# Nanobody variants against the Leptospira interrogans FlgA C-terminal domain-containing protein

The surface covered by the nanobody combined strands bearing charged and hydrophobic side chains, a largely acidic loop and a small helical patch. It belonged to the flagella basal body P-ring formation protein FlgA C-terminal domain-containing protein of Leptospira interrogans, of which the sequence below may be a single domain.

Target sequence: MHIDWTIKDSKHEKVLSTFRIFSKGRDFIPEAVVRSVSKILASIPPSGSVLKVKDEDLIVNVGALDGLKKGSKIQIYNSSGKSGEATIEEIDYFLSRAVPDNGINGLKTISEGDRIFWKR

Starting nanobody: EVQLVESGGGVVQPGGSLRLSCAASGFAISDVATYWYRQAAGIERELIATIYDDIKTVYVDSVKGRFTISRDNSENTMYLQMNSLRAEDTGLYYCAREENFISDYKYWGQGTLVTVSS

The two are predicted to dock like this:
């Protein structure tokens, strides 16, 4: 018996993850629920928001305590879809500076409140 | 106290070169991002180049390939090498650093004037 999960960003209609949980035996439903929750939590990519758009670059509301490092690549999304890509250049515990990969022109498509995602 | 002092501006013919200097005091120029801006008459100040603490550089398209930002940490000085100068490069050139990367406040120099004319 299996449960199929699809995890979506409800504001952006973006599918974040899909997976299937298999279970059997007398504890099928409780076990499938526990494993589904664990898989759901592990499949949600780390995320944050654009806090500020400056003339030079971006400030994002995530930092070293969220698993970011210098050189981390981030993907940036608004309600219409992908609005940019950037690289973490400076990092604090809770905040980071990100530079758009296509330079200063990349700032033109990014707004405060846009969501960011990265891979661990 | 944080200070930035630009120098090296002057009058140059089109196609010529200048090197601007930004002497920093009150902080180590290697520890923070620093910037070059320019301002032509009647126009808002515009960013032209950035150098980060890991020596990564970023340029606006209009100067890419012609201008090079650099720094000398032992002299605590940032430079802007400007080659193939054009009339539209005329303006007042400023160096800047942020108070910190979340703040809107910047420390500015007084500016150095670059005039490109025959």
């Amino acid at each position: 018996m299996h449960i199929d999960w699809t995890i979506k960003d409800s504001k952006h209609e973006k599918v974040l993850s899909t997976f299937r949980i298999f279970s059997k035996g007398r504890d099928f439903i409780p076990e499938a629920v526990v494993r589904s929750v664990s898989k759901i939590l592990a499949s949600i990519p780390p995320s944050g928001s654009v806090l500020k758009v400056k003339d030079e670059d971006l400030i994002v509301n995530v930092g070293a305590l969220d698993g970011l490092k210098k050189g981390s690549k981030i993907q940036i999304y608004n309600s219409s879809g992908k609005s940019g890509e950037a690289t973490i250049e400076e990092i604090d515990y809770f905040l980071s500076r990100a530079v758009p990969d296509n330079g200063i022109n990349g700032l033109k498509t990014i707004s405060e409140g846009d969501r960011i995602f990265w891979k661990r | 106290e944080v200070q930035l002092v630009e120098s090296g501006g002057g009058v140059v013919q089109p196609g010529g070169s200048l090197r601007l200097s930004c002497a920093a005091s009150g902080f180590a120029i290697s520890d923070v991002a620093t910037y070059w801006y320019r301002q032509a008459a009647g126009i808002e100040r515009e960013l032209i180049a950035t150098i980060y603490d890991d020596i990564k550089t970023v340029y606006v398209d209009s100067v890419k390939g012609r201008f090079t930002i650099s720094r000398d940490n032992s002299e605590n000085t940032m430079y802007l090498q400007m080659n193939s100068l054009r009339a539209e490069d005329t303006g007042l050139y400023y160096c800047a650093r942020e108070e910190n990367f979340i703040s809107d406040y910047k420390y500015w120099g007084q500016g150095t004037l670059v005039t490109v004319s025959s």

In the starting model, the binder's CDR2 lay against target E89, R97 and V99, while CDR3 reached target K52, K54, I59 and L95. CDR1 and framework residues met the target loop at E56, and the framework also reached target I104 and N105. Numbering is sequential along each chain and follows no antibody scheme.

All structures and outcomes here came from computation, and no affinity was measured. Each variant was compared with its parent, the best design up to that point.

## T50E

T50E in CDR2 was predicted to be deleterious. The threonine had only grazed target E56, and the variant could not be placed reliably on the target. A new carboxylate beside this acidic loop may have been repelled.

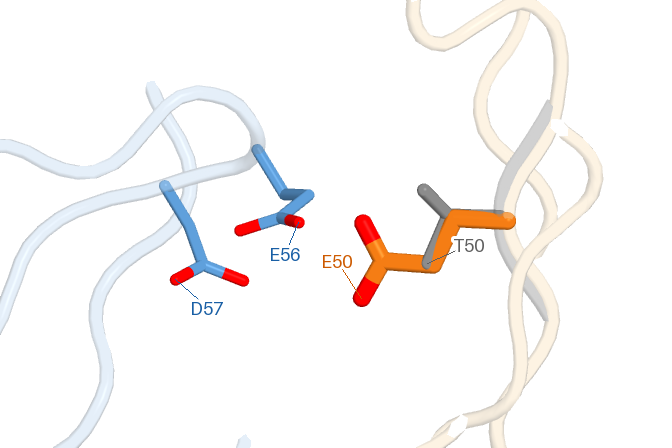
T50E laid onto the parent's pose, with the old side chain gray, the new one orange, and target E56 and D57 blue. The close-ups each come from a single predicted structure, whose polar contacts are dashed; the text counts only contacts that most of the models share.

## A33G/F101Y

Computed binding went down with A33G/F101Y. In the parent, A33 of CDR1 brushed target E90, while F101 of CDR3 rested against target I59, L95, S96 and R97. The variant gave no dependable model of the complex. Either a more flexible CDR1 or a hydroxyl in a partly apolar site could have been responsible.

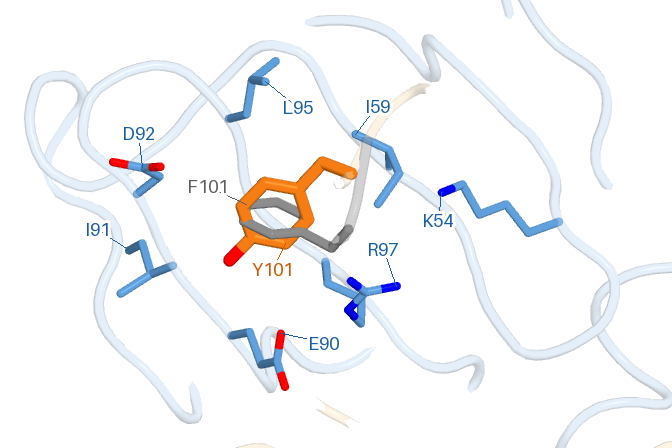
F101Y with target K54, I59, E90, L95 and R97.

## D53P/D54S

D53P/D54S in CDR2 was predicted to boost binding greatly, and the variant became the parent. Binder D53 had formed a salt bridge with target K70, but both aspartates lay near target E89, and D53 also near E90. The new proline leaned on target E90, and the serine hydrogen-bonded to target E89, including a bond between the two backbones.

Relief of charge repulsion probably outweighed the loss of the K70 bridge and of another between binder K56 and target E89. The share of each edit was not resolved.

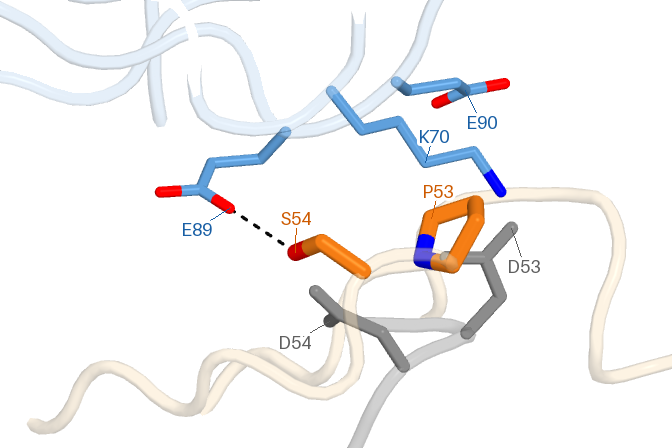
D53P/D54S with target K70, E89 and E90.

## Y52H

Y52H in CDR2 was strongly disfavored by the calculation. The tyrosine had hydrogen-bonded to target D57 while lying against D57, E89, R97 and V99. With histidine, the binder's placement became uncertain, perhaps because the shorter, more polar side chain could not span loop and strands in the same way.

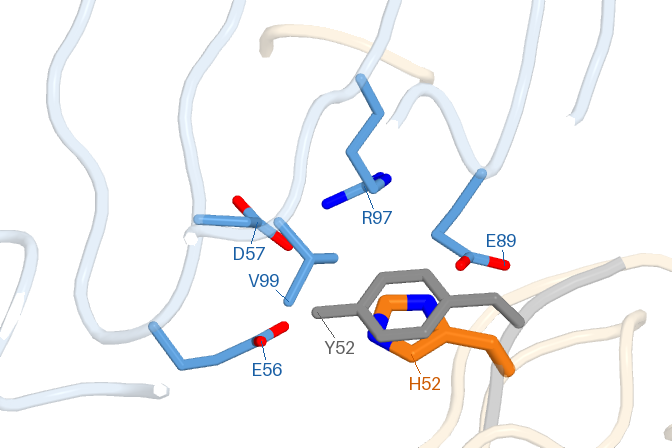
Y52H with target E56, D57, E89, R97 and V99.

## D31N/I102E

D31N/I102E was predicted to diminish binding. Position 31 in CDR1 stayed at the fringe of target E90. In CDR3, E102 kept the isoleucine's backbone hydrogen bond to target K52 and its contact with L95, and also reached target L51. Binder Y35 lost its hydrogen bond to target D57. A charge beside two leucines may have been costly, although neither edit was tested alone.

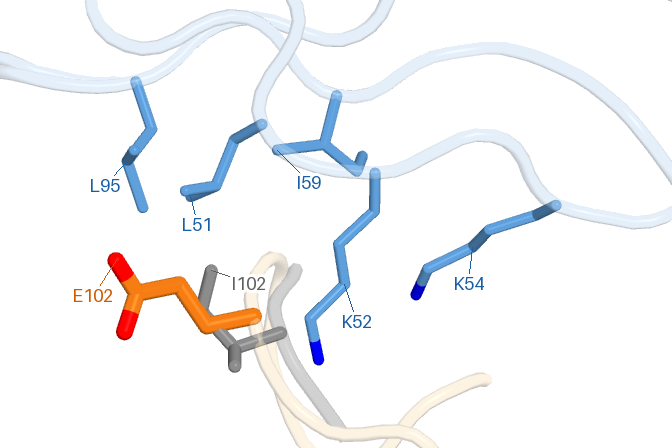
I102E with target L51, K52, K54, I59 and L95.

## Y35G

Y35G in CDR1 was predicted to be damaging. The tyrosine had covered target E56 and hydrogen-bonded to D57 and R97, whereas glycine made no lasting contact. Binder Y37 also lost its hydrogen bond to target E56, and binder S54 its backbone pairing with target E89, suggesting that the ring helped seat other parts of the interface.

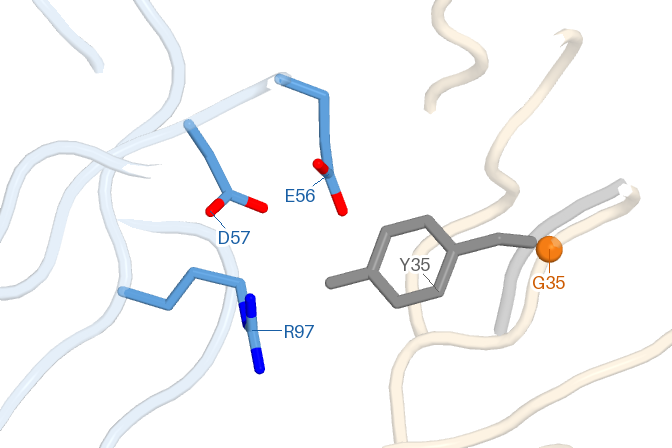
Y35G with target E56, D57 and R97.

## A33L/S54G

The calculation disfavored A33L/S54G. Binder A33 had made a backbone hydrogen bond to target E90 and touched R97, but leucine met target E56 instead. Glycine gave up the serine's bonds to target E89, and the hydrogen bonds of binder Y35 and Y37 moved to target E56 and D55, respectively. The cost could have come from added bulk, the missing serine or both.

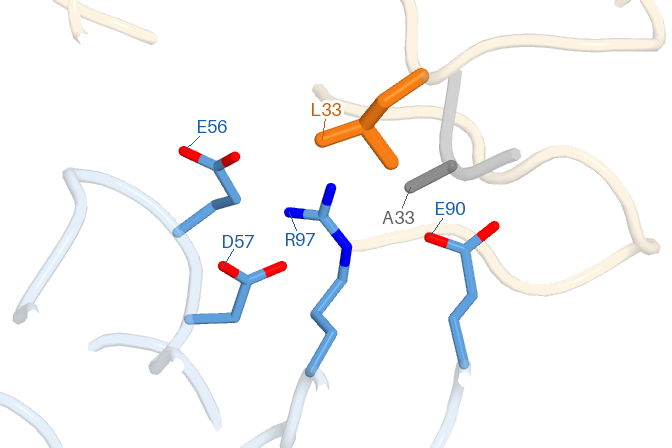
A33L with target E56, D57, E90 and R97.

## F101W

Computed binding went up with F101W, and this CDR3 edit was carried forward. Tryptophan retained the backbone hydrogen bond to target K54 and the contacts with I59, E90, D92, L95, S96 and R97, while extending to target I91. The larger ring probably filled the site more fully. Binder Y37 gained a hydrogen bond to target D55, although binder A33 loosened its hold on target E90 and R97, and Y35 lost its bond to target D57.

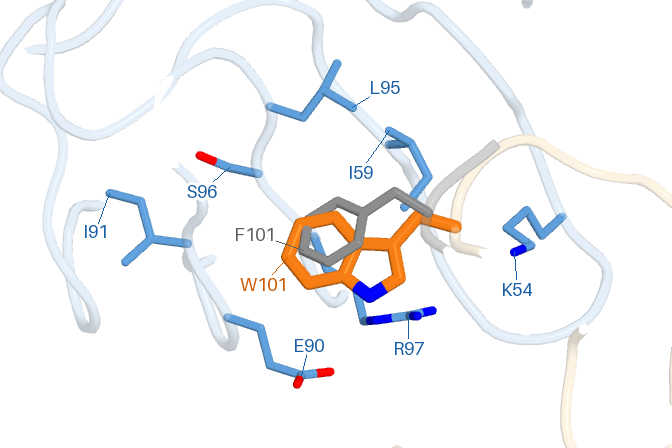
F101W with target K54, I59, E90, I91, L95, S96 and R97.

## A33R

A33R in CDR1 was predicted to be highly deleterious. Alanine had only skimmed target E90 and R97. Arginine formed salt bridges with target E56 and D57, but brought its positive charge near target R97, and binder Y37 and K106 both lost their bonds to E56. The new bridges appeared to come at the expense of an established polar network.

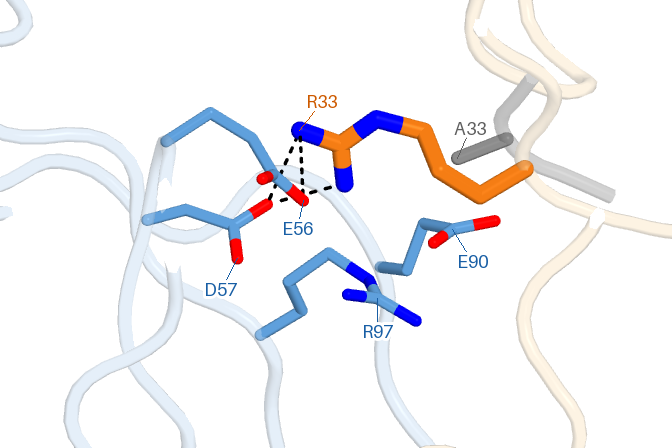
A33R with target E56, D57, E90 and R97.

## S54W/W101Q

With S54W/W101Q, computed binding went down sharply, and no trustworthy arrangement of the two chains emerged. The first edit replaced a small hydrogen-bonding partner of target E89 with a bulky ring. The second removed the aromatic surface lying over target I59, L95 and R97. Either could plausibly have disrupted the interface.

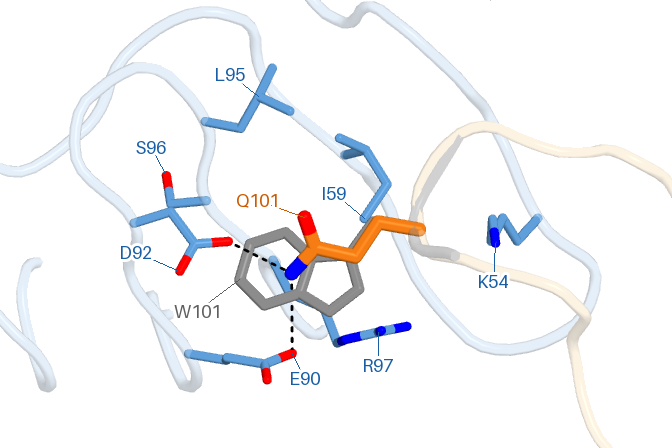
W101Q with target K54, I59, E90, L95 and R97.

## V58A

V58A in CDR2 was predicted to diminish binding. Valine had rested against I104 in the target's helical patch, whereas alanine made no consistent contact. The shorter side chain presumably left this hydrophobic spot less well covered.

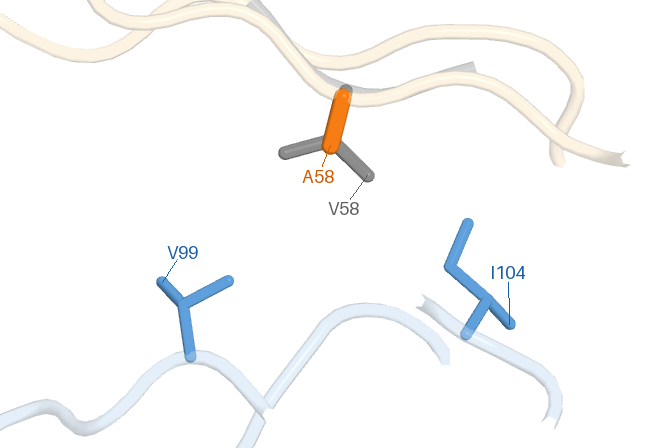
V58A with target V99 and I104.

## Y52W

Y52W in CDR2 was predicted to be severely damaging. The parent's tyrosine hydrogen-bonded to target D57 and contacted E89, R97 and V99, but the variant's position on the target could not be established. Together with Y52H, this suggested that the site depended on tyrosine's shape and hydroxyl as well as its aromatic character.

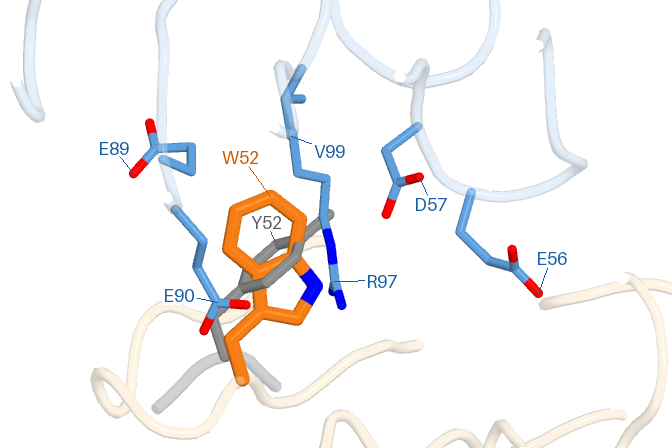
Y52W with target D57, E89, E90, R97 and V99.

## E98M

The calculation strongly disfavored E98M in CDR3. Glutamate had formed salt bridges with target K54 and R97, despite lying near the like charge of target E56. Methionine merely leaned on E56. The lost charge pairing was apparently worth much more than any repulsion relieved.

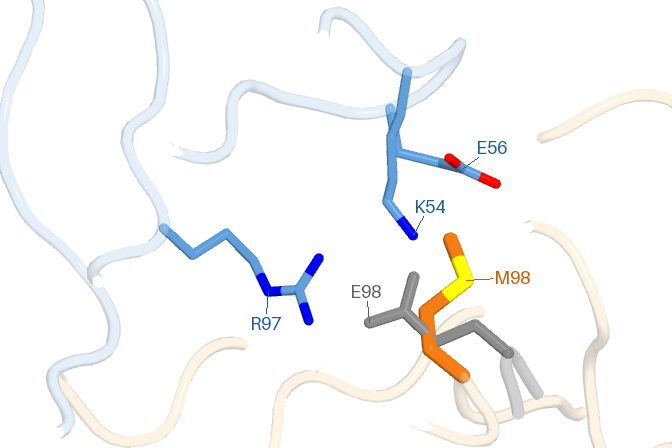
E98M with target K54, E56 and R97.

## W101D

W101D in CDR3 was predicted to diminish binding greatly, and the modelled complex became unreliable. A short carboxylate probably could not replace the indole's broad contact with target I59, I91 and L95, and it may also have been repelled by target E90 and D92.

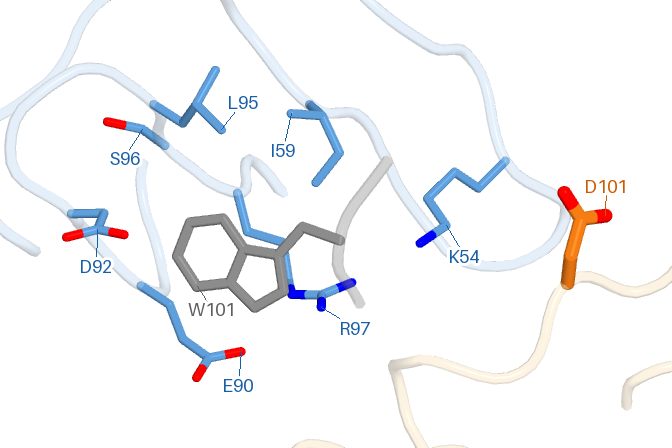
W101D laid onto the parent's pose, with target I59, E90, D92, L95 and R97.

## K56A

K56A in CDR2 was predicted to be deleterious. Lysine had lain along target E89 and V99, while alanine scarcely reached E89. Because this lysine formed no salt bridge in the parent, its value probably came largely from the length of its side chain.

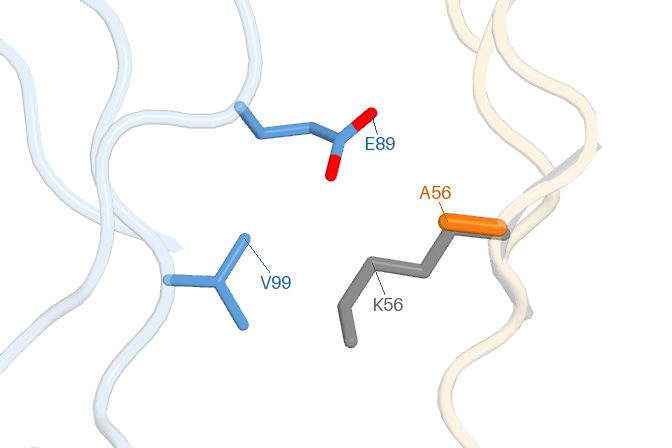
K56A with target E89 and V99.

## I102G

I102G in CDR3 was predicted to be advantageous and was carried forward. In this parent, isoleucine made only glancing contact with target L51, K52, K54, I59 and L95. Glycine formed a backbone hydrogen bond to target K52.

Neighbouring binder W101 gained a hydrogen bond to target E90 but lost its backbone bond to target K54 and its contacts with I91 and D92. Framework residues L47 and V60 gained contacts with target D55 and I104, respectively. Glycine's flexibility may have let the loop settle better, though these mixed changes did not fully explain the gain.

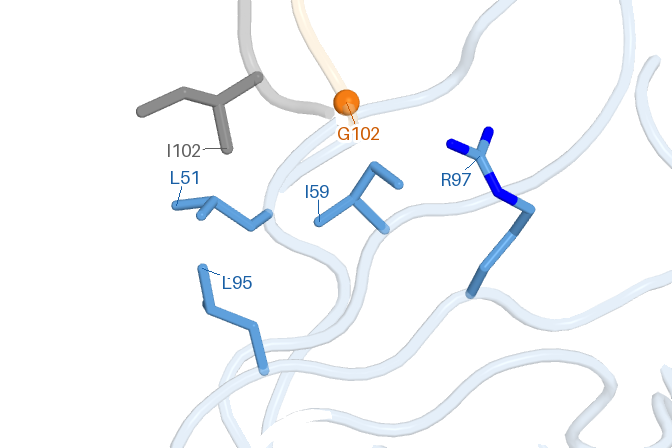
I102G with target L51, I59, L95 and R97.

## Y59L/G102F

Computed binding went down steeply with Y59L/G102F. In CDR2, leucine lost the tyrosine's marginal contact with target I104. In CDR3, phenylalanine lay against target L51, K52, I59 and L95, and binder N100 and W101 gained backbone bonds to target K54. However, binder Y37 and L47 lost their contacts with target D55, as did V58 with target I104. A closer CDR3 fit may have unseated the rest of the interface, but the two edits were not separated.

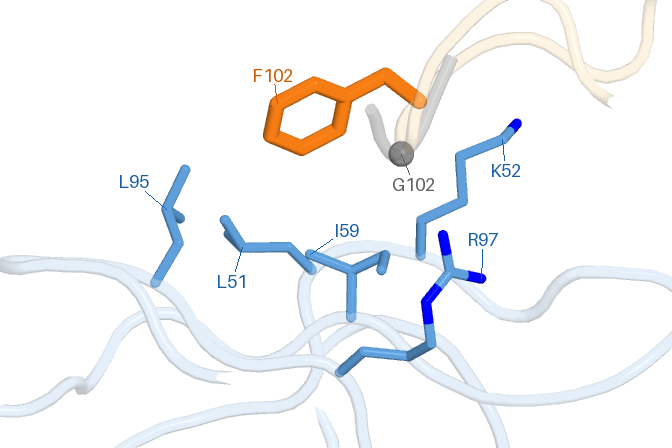
G102F with target L51, K52, I59, L95 and R97.

## D53P/D54S/F101W/I102G

The best design overall carried D53P/D54S/F101W/I102G. Its predicted binding was far better than that of the start, and its interface was modelled with confidence.

Final nanobody: EVQLVESGGGVVQPGGSLRLSCAASGFAISDVATYWYRQAAGIERELIATIYPSIKTVYVDSVKGRFTISRDNSENTMYLQMNSLRAEDTGLYYCAREENWGSDYKYWGQGTLVTVSS

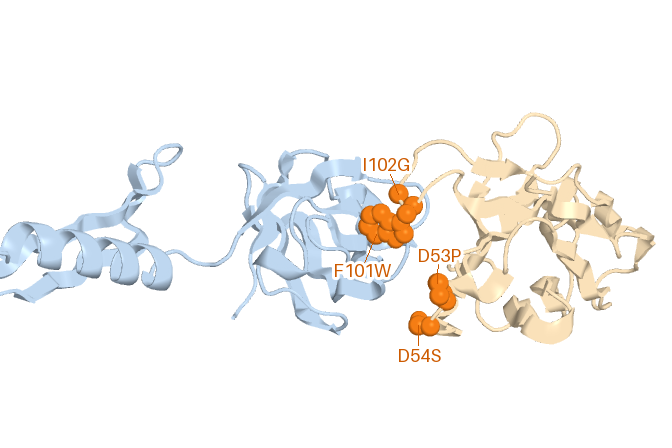
The final complex, with the target pale blue, the binder pale orange and the side chains that differ from the start as orange spheres.

The predictions favored two aromatic anchors on the binder: tyrosine at 52, linking target D57 to the strands, and tryptophan at 101, covering target I59, L95 and R97. They also favored glutamate at 98, paired with target K54 and R97, and the neutral pair P53 and S54 opposite target E89 and E90. Support came from binder Y35 over the acidic loop, the long side chain of K56, hydrophobic V58 against target I104, and glycine at 102.

The calculations argued against acidic side chains facing the target's acidic patches without sufficient compensation, as at binder position 50 and the 53/54 pair. They also argued against arginine in place of the small alanine at 33, histidine or tryptophan at 52, aspartate at 101, and trimming the supporting side chains at 35, 56 and 58.